Designing a minibinder against Saprospirales alpha-L-glutamate ligase

Target, alpha-L-glutamate ligase: MNIIILSRNAALYSTQSLYKAAKERGHYVRVLDHMYCDLKMSNGELEVFYEDEVIGNFDIIIPRIGTTATSYGSAVVRQFQLMGLFSTLDHEALLRTRDKLCSLQILAANGIGVPDTIISNNSYMTPELIDELNSMPMIIKLISGTHGIGVLKADDPVAAETIIETFQRLKQRVLLQEFISEAKGADVRVFIVDNEIVGVMQRQAKEGEFRSNLHRGGHSFVVALSEEEIKVAKKAAKLMGLSVCGVDMLRSKRGPLILEVNASPGLEGIETTTNIDIASKIIQFAERNVKKRGNA

Starting binder, 75 residues: GQKEQDEVFEMMGQLISRVLYQLYQGLPVDVDEMDALRDRINRVAAKAPPSDLQMHALALIANQFVADVKRALAQ

Backbone model:
Amino acid sequence: MNIIILSRNAALYSTQSLYKAAKERGHYVRVLDHMYCDLKMSNGELEVFYEDEVIGNFDIIIPRIGTTATSYGSAVVRQFQLMGLFSTLDHEALLRTRDKLCSLQILAANGIGVPDTIISNNSYMTPELIDELNSMPMIIKLISGTHGIGVLKADDPVAAETIIETFQRLKQRVLLQEFISEAKGADVRVFIVDNEIVGVMQRQAKEGEFRSNLHRGGHSFVVALSEEEIKVAKKAAKLMGLSVCGVDMLRSKRGPLILEVNASPGLEGIETTTNIDIASKIIQFAERNVKKRGNA
Amino acid sequence: GQKEQDEVFEMMGQLISRVLYQLYQGLPVDVDEMDALRDRINRVAAKAPPSDLQMHALALIANQFVADVKRALAQ
């Protein structure tokens, strides 16, 4: 089959892992930078141009859309999907999961545990919001920031008030979120392909850092999931409409709490920790869906 | 003090606003300028006593924001 990997950097581990897996399985593969794809709508036809080349005769796209390219990247994915290509990532699911507020609302409304969260558009209610959340430490996140930018831990009410009011004065909306102290700086990454859990690891933050998904001296190792954790992770992926994703959860006294669902999860950490060839599972997922769809 | 806190807030505004503008416009992030502003904020904050919780929270914002941006650019 003819496969496009959408990536801004062909040298990234995940891009190379997917490229190699596809080539080893006998596919024709190109890596295209989605930011250089031009989208044309003319005479009832949709086309994609890449550096003045008309892109045609492809069956599959595998989008690797970084957080800073979500807007245009989703438009490129949408164009290819409307042209009839199978995508491992749906453009609406990408936009849904990259919207921090939207994704939390969907998960919570469907009975999936999330850390207690408050969002307000009212800049005059800072002390009341801190009291209403009733969590110290607390996490404060920029809503408008791309995934992972502007995430802060406030260890006391003075820090919390200062952070919230600073962003408010800068016209930046924030969300306030419970800090799960019993997680002790660890989270669990559940990697899902085609509704099946294909890899699980615990990530441990470096001493003095609160975010375990940062690779600044932290470490990871294989862990098992409880039946509840399995059900919650699969349900979260399904609610987001994601066939390939990373589900990040915290273990808490009240069960698993979902931090986020990642639409373009990196492969390096999970593959090196588990020794599972997840890239090949993604290619096999694409193969199954093109054969189903084409019946040719 | 308040004067130093106001100075840091102004530098913070420059730091955050410029980087967010660059990201929204699809322009390259000026990493050297970002680092320089973060470092200037830290130099002012380092002069504050440990009891100045507001000043150290401002420094926290700058340090975490820059770290987050650099991590995002490396992906």

The target site combines a helix bearing Thr162, Thr166, Phe167, Arg169 and Leu170 with a loop spanning Gly148 to Gly150, the positively charged Arg211, and a patch around Thr68. The binder meets it with helices 1 and 3. All structures and binding effects here are computed predictions, not laboratory measurements. Each trial mutates the best binder so far, called the incumbent.

1. Binder Ser17, in helix 1, has no lasting contact with the target. What does S17T do? Prediction: The modelled interface improves, and this design becomes the incumbent. Thr17 only grazes target Leu170, so the contacts offer little explanation.

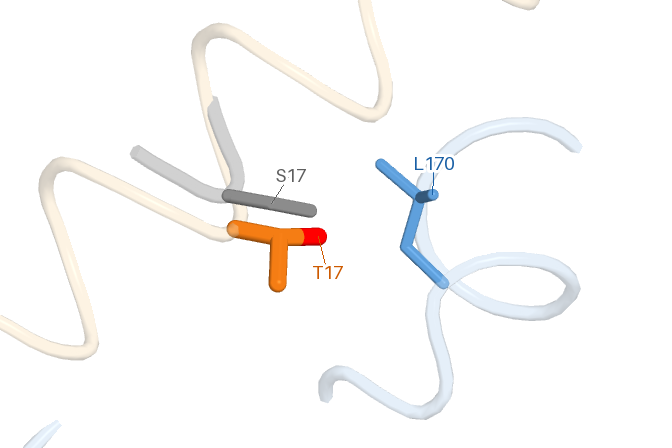
S17T beside target Leu170, with the old side chain gray, the new one orange and target residues blue. These views use one predicted model apiece and draw its polar contacts as dashes; the text follows the consensus of the predictions, so the two can differ.

2. In binder helix 3, Asp68 hydrogen-bonds to the target backbone at Gly150 and Val151 and pairs with Arg211, while binder Leu73 brushes target Thr68. How do D68N and L73F fare? Prediction: Modelled binding is about the same, and the incumbent stays. In a shifted pose, Asn68 still bonds to the target backbone but lacks the salt bridge, and Phe73 rests on target His147 and Ile149. Gains may offset losses.

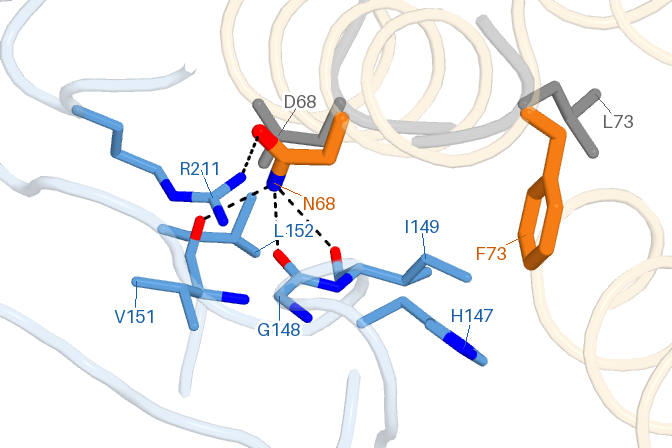
D68N and L73F near target His147, Ile149 and Arg211, with the old binder laid onto the new pose.

3. Binder Gln54, in helix 3, lightly touches target Val158 and Thr162. What follows from shortening it with Q54N? Prediction: The mutation is expected to reduce affinity and is dropped. Asn54 gains a hydrogen bond to target Thr162, so the contacts do not explain the decline.

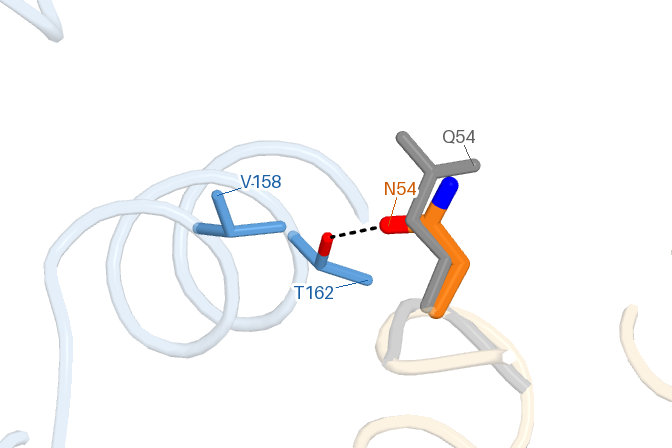
Q54N with target Val158 and Thr162.

4. Binder Ala57 and Leu58, in helix 3, lie against target Thr162, the alanine also meeting Ala159. What happens with the bulkier A57Y and L58W? Prediction: The modelled interaction is essentially unchanged, and neither is kept. Tyr57 retains the same partners and Trp58 hydrogen-bonds to target Thr166, but binder Ile16 leaves target Phe167 and Leu170, perhaps cancelling any benefit.

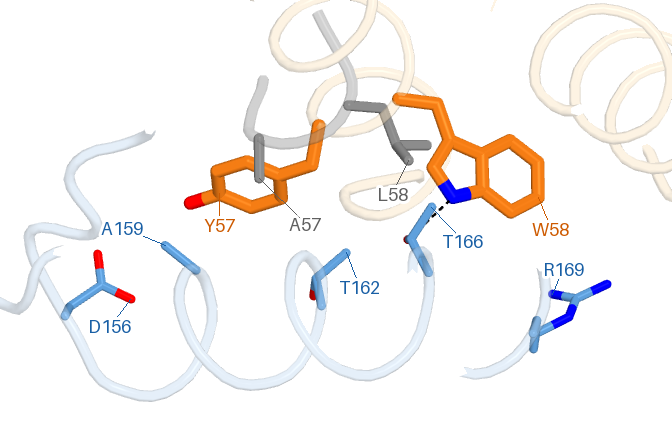
A57Y and L58W near target Ala159, Thr162 and Thr166.

5. Binder Asp68 pairs with target Arg211, while binder Arg71, also in helix 3, sits near the like charges of target Arg211 and Arg216. What do D68Q and R71E do? Prediction: Computed binding is much weaker, so the incumbent stands. Glu71 forms salt bridges with those arginines, whereas Gln68 keeps the backbone hydrogen bonds but loses its salt bridge. Charge may matter more at position 68, though the mutations are not separated.

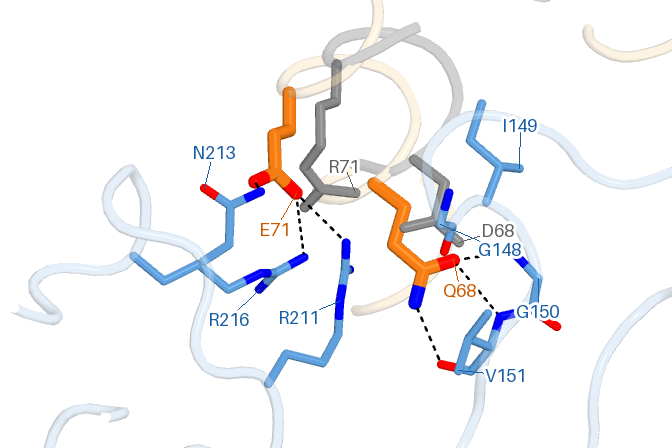
D68Q and R71E with target Gly150, Val151, Arg211 and Arg216.

6. Binder Thr17 grazes target Leu170, and binder Arg71 faces target Arg211 and Arg216. How do T17D and R71P fare? Prediction: The modelled interaction gets much stronger, and both enter the incumbent. The pose shifts: binder Asp17 and the Gly13 backbone hydrogen-bond to target Gln172, while Pro71 makes no persistent contact. Relief of charge repulsion and the new bonds may both help, despite proline's tendency to disrupt helices, but neither mutation can be credited alone.

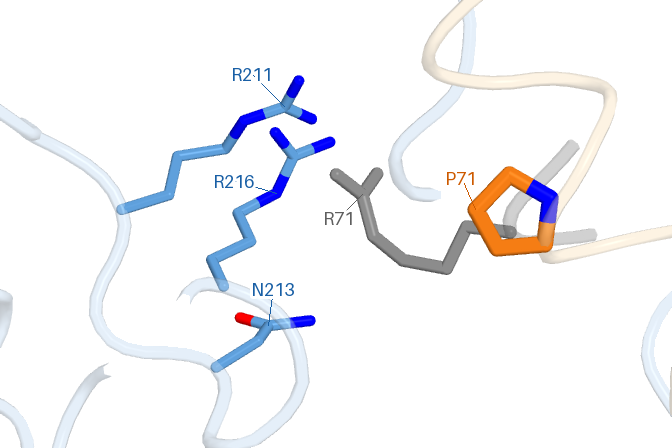
R71P with target Arg211, Asn213 and Arg216.

7. The backbone of binder Gly13, in helix 1, bonds to target Gln172, and binder Gln54 now hydrogen-bonds to target Arg169. What comes of G13N and Q54I? Prediction: The pair is computed to be unfavorable and is discarded. Asn13 merely brushes target Leu170, and Ile54 skims the same target helix. Losing the hydrogen bonds without gaining close packing at these positions is a plausible cause.

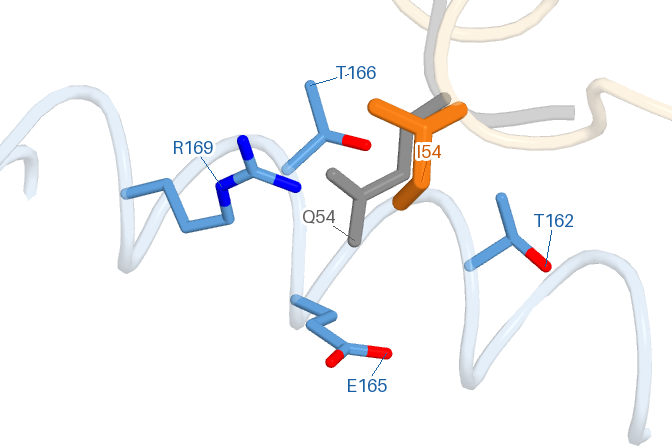
Q54I with target Thr162, Glu165, Thr166 and Arg169.

8. Binder Gly26, in a loop, bonds through its backbone to target Arg8, while binder Asp68 now pairs with target Arg211 and Arg216. What is the effect of G26A and D68N? Prediction: The modelled interface deteriorates sharply, and neither is retained. Ala26 loses the Arg8 bond, and neutral Asn68 hydrogen-bonds to the arginines, giving up the salt bridges and bonds to the target backbone. The lost charge may matter, but D68N is tolerated in trial 2, so the pose or the partner mutation probably contributes.

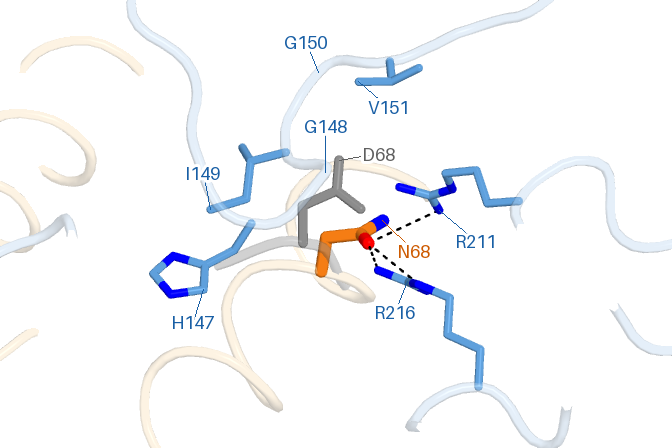
D68N near target Gly150, Val151, Arg211 and Arg216.

9. In binder helix 1, Ile16 touches target Gln172, and Tyr24 meets target Thr70 and Ser71 through packing and backbone hydrogen bonds. What do I16W and Y24F bring? Prediction: They are expected to reduce affinity greatly, leaving the incumbent in place. Trp16 reaches target Leu142 and Phe167, but Phe24 keeps only the backbone bond to Ser71, and binder Leu20 leaves target Ser144 and Gly145. Either the added bulk or the missing hydroxyl could unsettle helix 1.

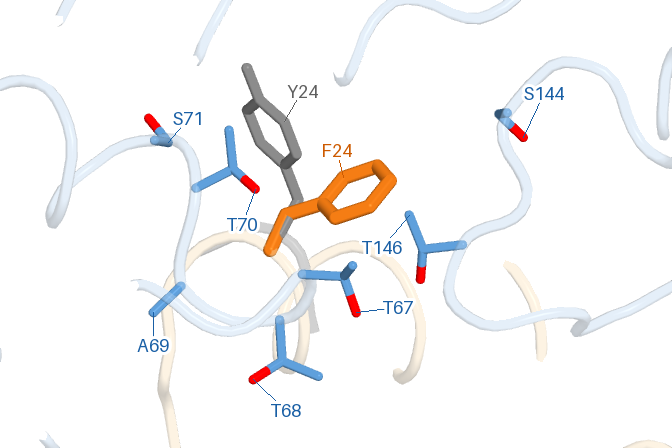
Y24F near target Thr70, Ser71 and Ser144.

10. Binder Gln25, ending helix 1, lightly touches target Met35, Ala69 and Ser71, while binder Gln54 bonds to target Arg169. How do Q25Y and Q54L compare? Prediction: Modelled binding is weaker, and both are dropped. Tyr25 rests on target Ser71 and Leu54 on target Glu165 and Thr166. This packing apparently cannot replace the hydrogen bonds lost to target Arg169 and the backbone of Ala69 and Thr70.

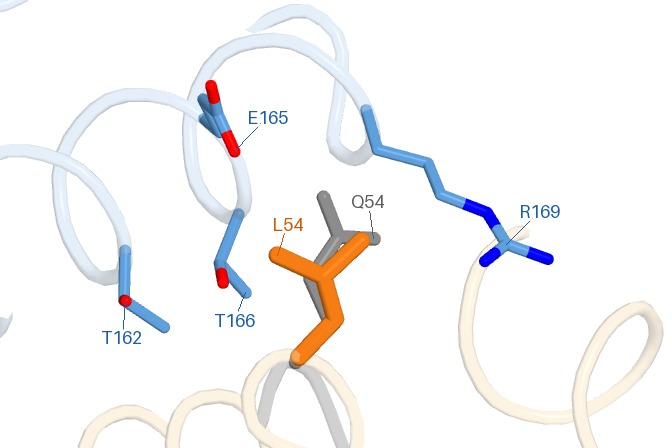
Q54L near target Glu165, Thr166 and Arg169.

11. Binder Gly13 bonds to target Gln172, and binder Tyr24 lies on target Thr70 and Ser71. What if G13K and Y24E put charges there? Prediction: The modelled interaction gets weaker, so the incumbent remains. Lys13 lies against target Leu170 and Lys171, while Glu24 scarcely reaches target Thr68 and Ser71. Loss of the ring's packing and the backbone bonds may be responsible.

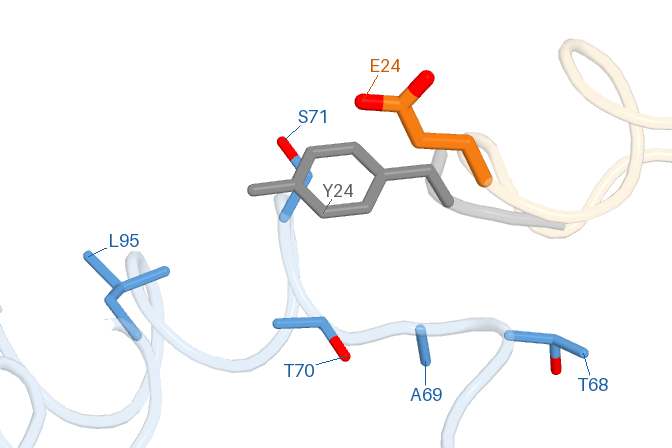
Y24E near target Thr68, Thr70 and Ser71.

12. Binder Gln64, in helix 3, touches target Leu152, and binder Asp68 links the target's Gly150 loop with Arg211 and Arg216. What results from Q64W and D68Q? Prediction: The combination is computed to be highly unfavorable and is set aside. Trp64 spreads over target Leu142, Leu152 and Phe167, among others, but Gln68 retains only packing against target Ile149. The larger hydrophobic surface seems unable to replace aspartate's polar network, though tryptophan could carry its own cost.

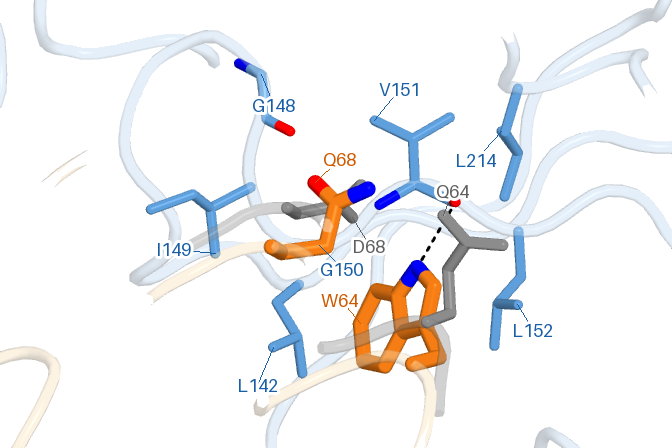
Q64W and D68Q near target Leu142, Ile149, Leu152, Arg211 and Arg216.

13. Binder Gln54 offers a neutral amide to target Arg169. What does Q54R do on its own? Prediction: Computed binding is far weaker, and glutamine stays. Arg54 pairs with target Glu165 and the pose shifts, separating binder Asp6, Met12 and Gly13 from target Arg169, Leu170 and Gln172, respectively. The new salt bridge seems to come at the expense of helix 1's placement.

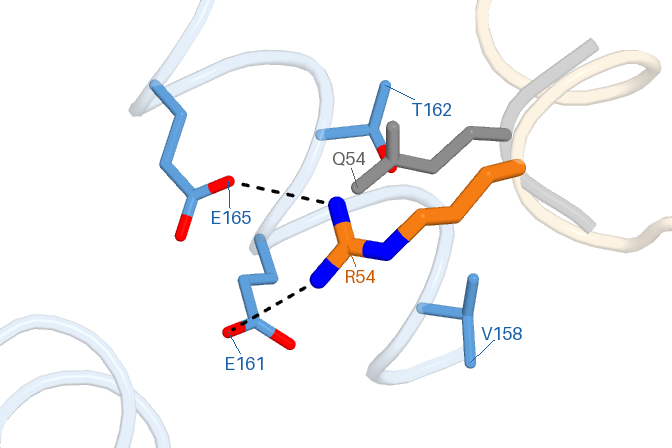
Q54R near target Thr162 and Glu165, with the old binder laid onto the new pose.

14. In binder helix 1, Asp6 forms a salt bridge with target Arg169, and Gln25 brushes target Met35, Ala69 and Ser71. How do D6A and Q25E fare? Prediction: They are expected to enhance affinity, and both join the incumbent. Ala6 hardly touches Arg169, while Glu25 hydrogen-bonds to Ser71. That bond or alanine's preference for helices may outweigh the lost salt bridge; the trial cannot distinguish them.

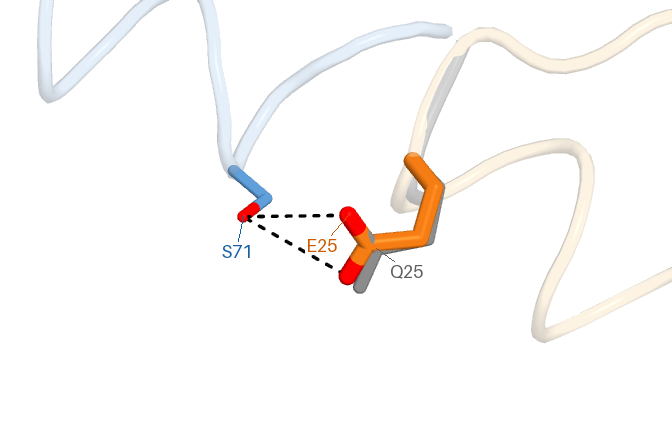
Q25E with target Ser71.

15. Binder Phe9, in helix 1, sits against target Thr166, Arg169 and Leu170. What does the larger ring of F9W do? Prediction: Modelled binding is about level, and the incumbent is kept. Trp9 has the same partners, suggesting the extra surface adds little, and binder Gly13 loses its bond to target Gln172.

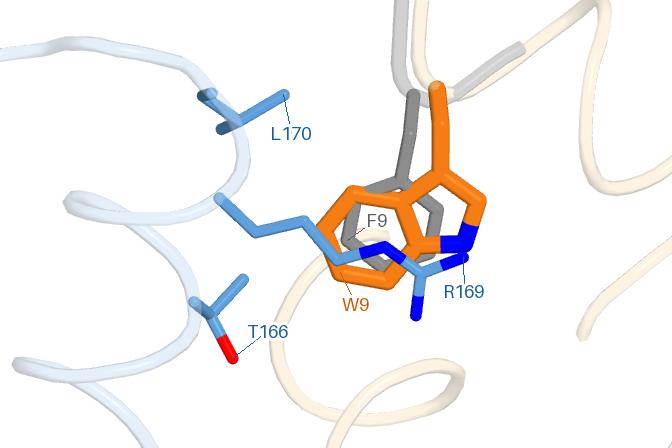
F9W with target Thr166, Arg169 and Leu170.

16. Binder Phe9 rests on the target helix, while binder Asp68 bonds to target Gly150 and pairs with Arg211 and Arg216. What happens when F9W accompanies D68L? Prediction: The modelled interface deteriorates greatly, and the pair is rejected. No reliable pose emerges, so new contacts cannot be described. Since F9W alone changes little, the likely cause is leucine, which offers neither charge nor side-chain hydrogen bonds to this polar site.

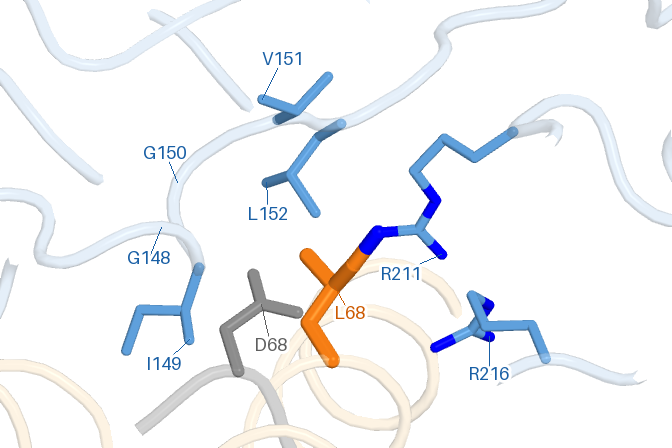
D68L near target Gly150, Arg211 and Arg216.

The best design comes from trial 14 and differs from the start by D6A, S17D, Q25E and R71P. Its predicted binding is much stronger, and its interface is modelled with confidence.

Final binder: GQKEQAEVFEMMGQLIDRVLYQLYEGLPVDVDEMDALRDRINRVAAKAPPSDLQMHALALIANQFVADVKPALAQ

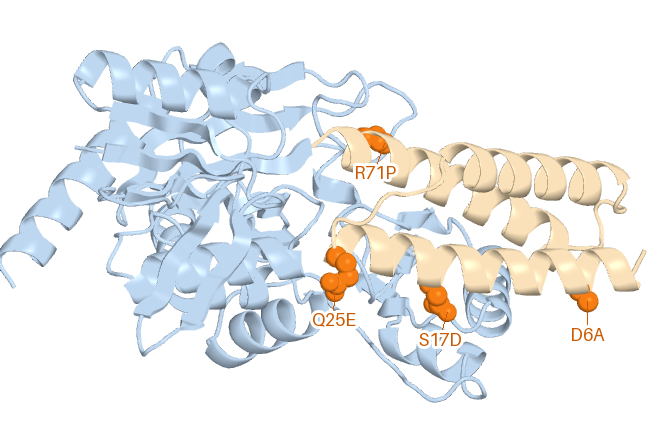
The final complex, with the target pale blue, the binder pale orange and side chains that differ from the start as orange spheres.

The predictions favor aspartate at binder position 68, where a short acidic side chain meets the target's Gly150 backbone, Arg211 and Arg216. Replacements, always made alongside another mutation, fare much worse except for asparagine in trial 2. They also favor glutamine at binder position 54, facing target Arg169, over asparagine, arginine and, in paired trials, leucine or isoleucine. Hydrophobic binder residues Phe9, Met12, Leu58 and Ile61 cover the target helix around Leu170, while binder Phe65 and Val69 cover target Ile149.

With less certainty, since the mutations come in pairs, the predictions favor binder Gly13 and Asp17 beside target Gln172, binder Tyr24 and Glu25 beside target Ser71, and no positive charge at binder position 71. They argue against adding bulk for its own sake, and against trading the polar contacts of binder positions 54 and 68 for hydrophobic packing.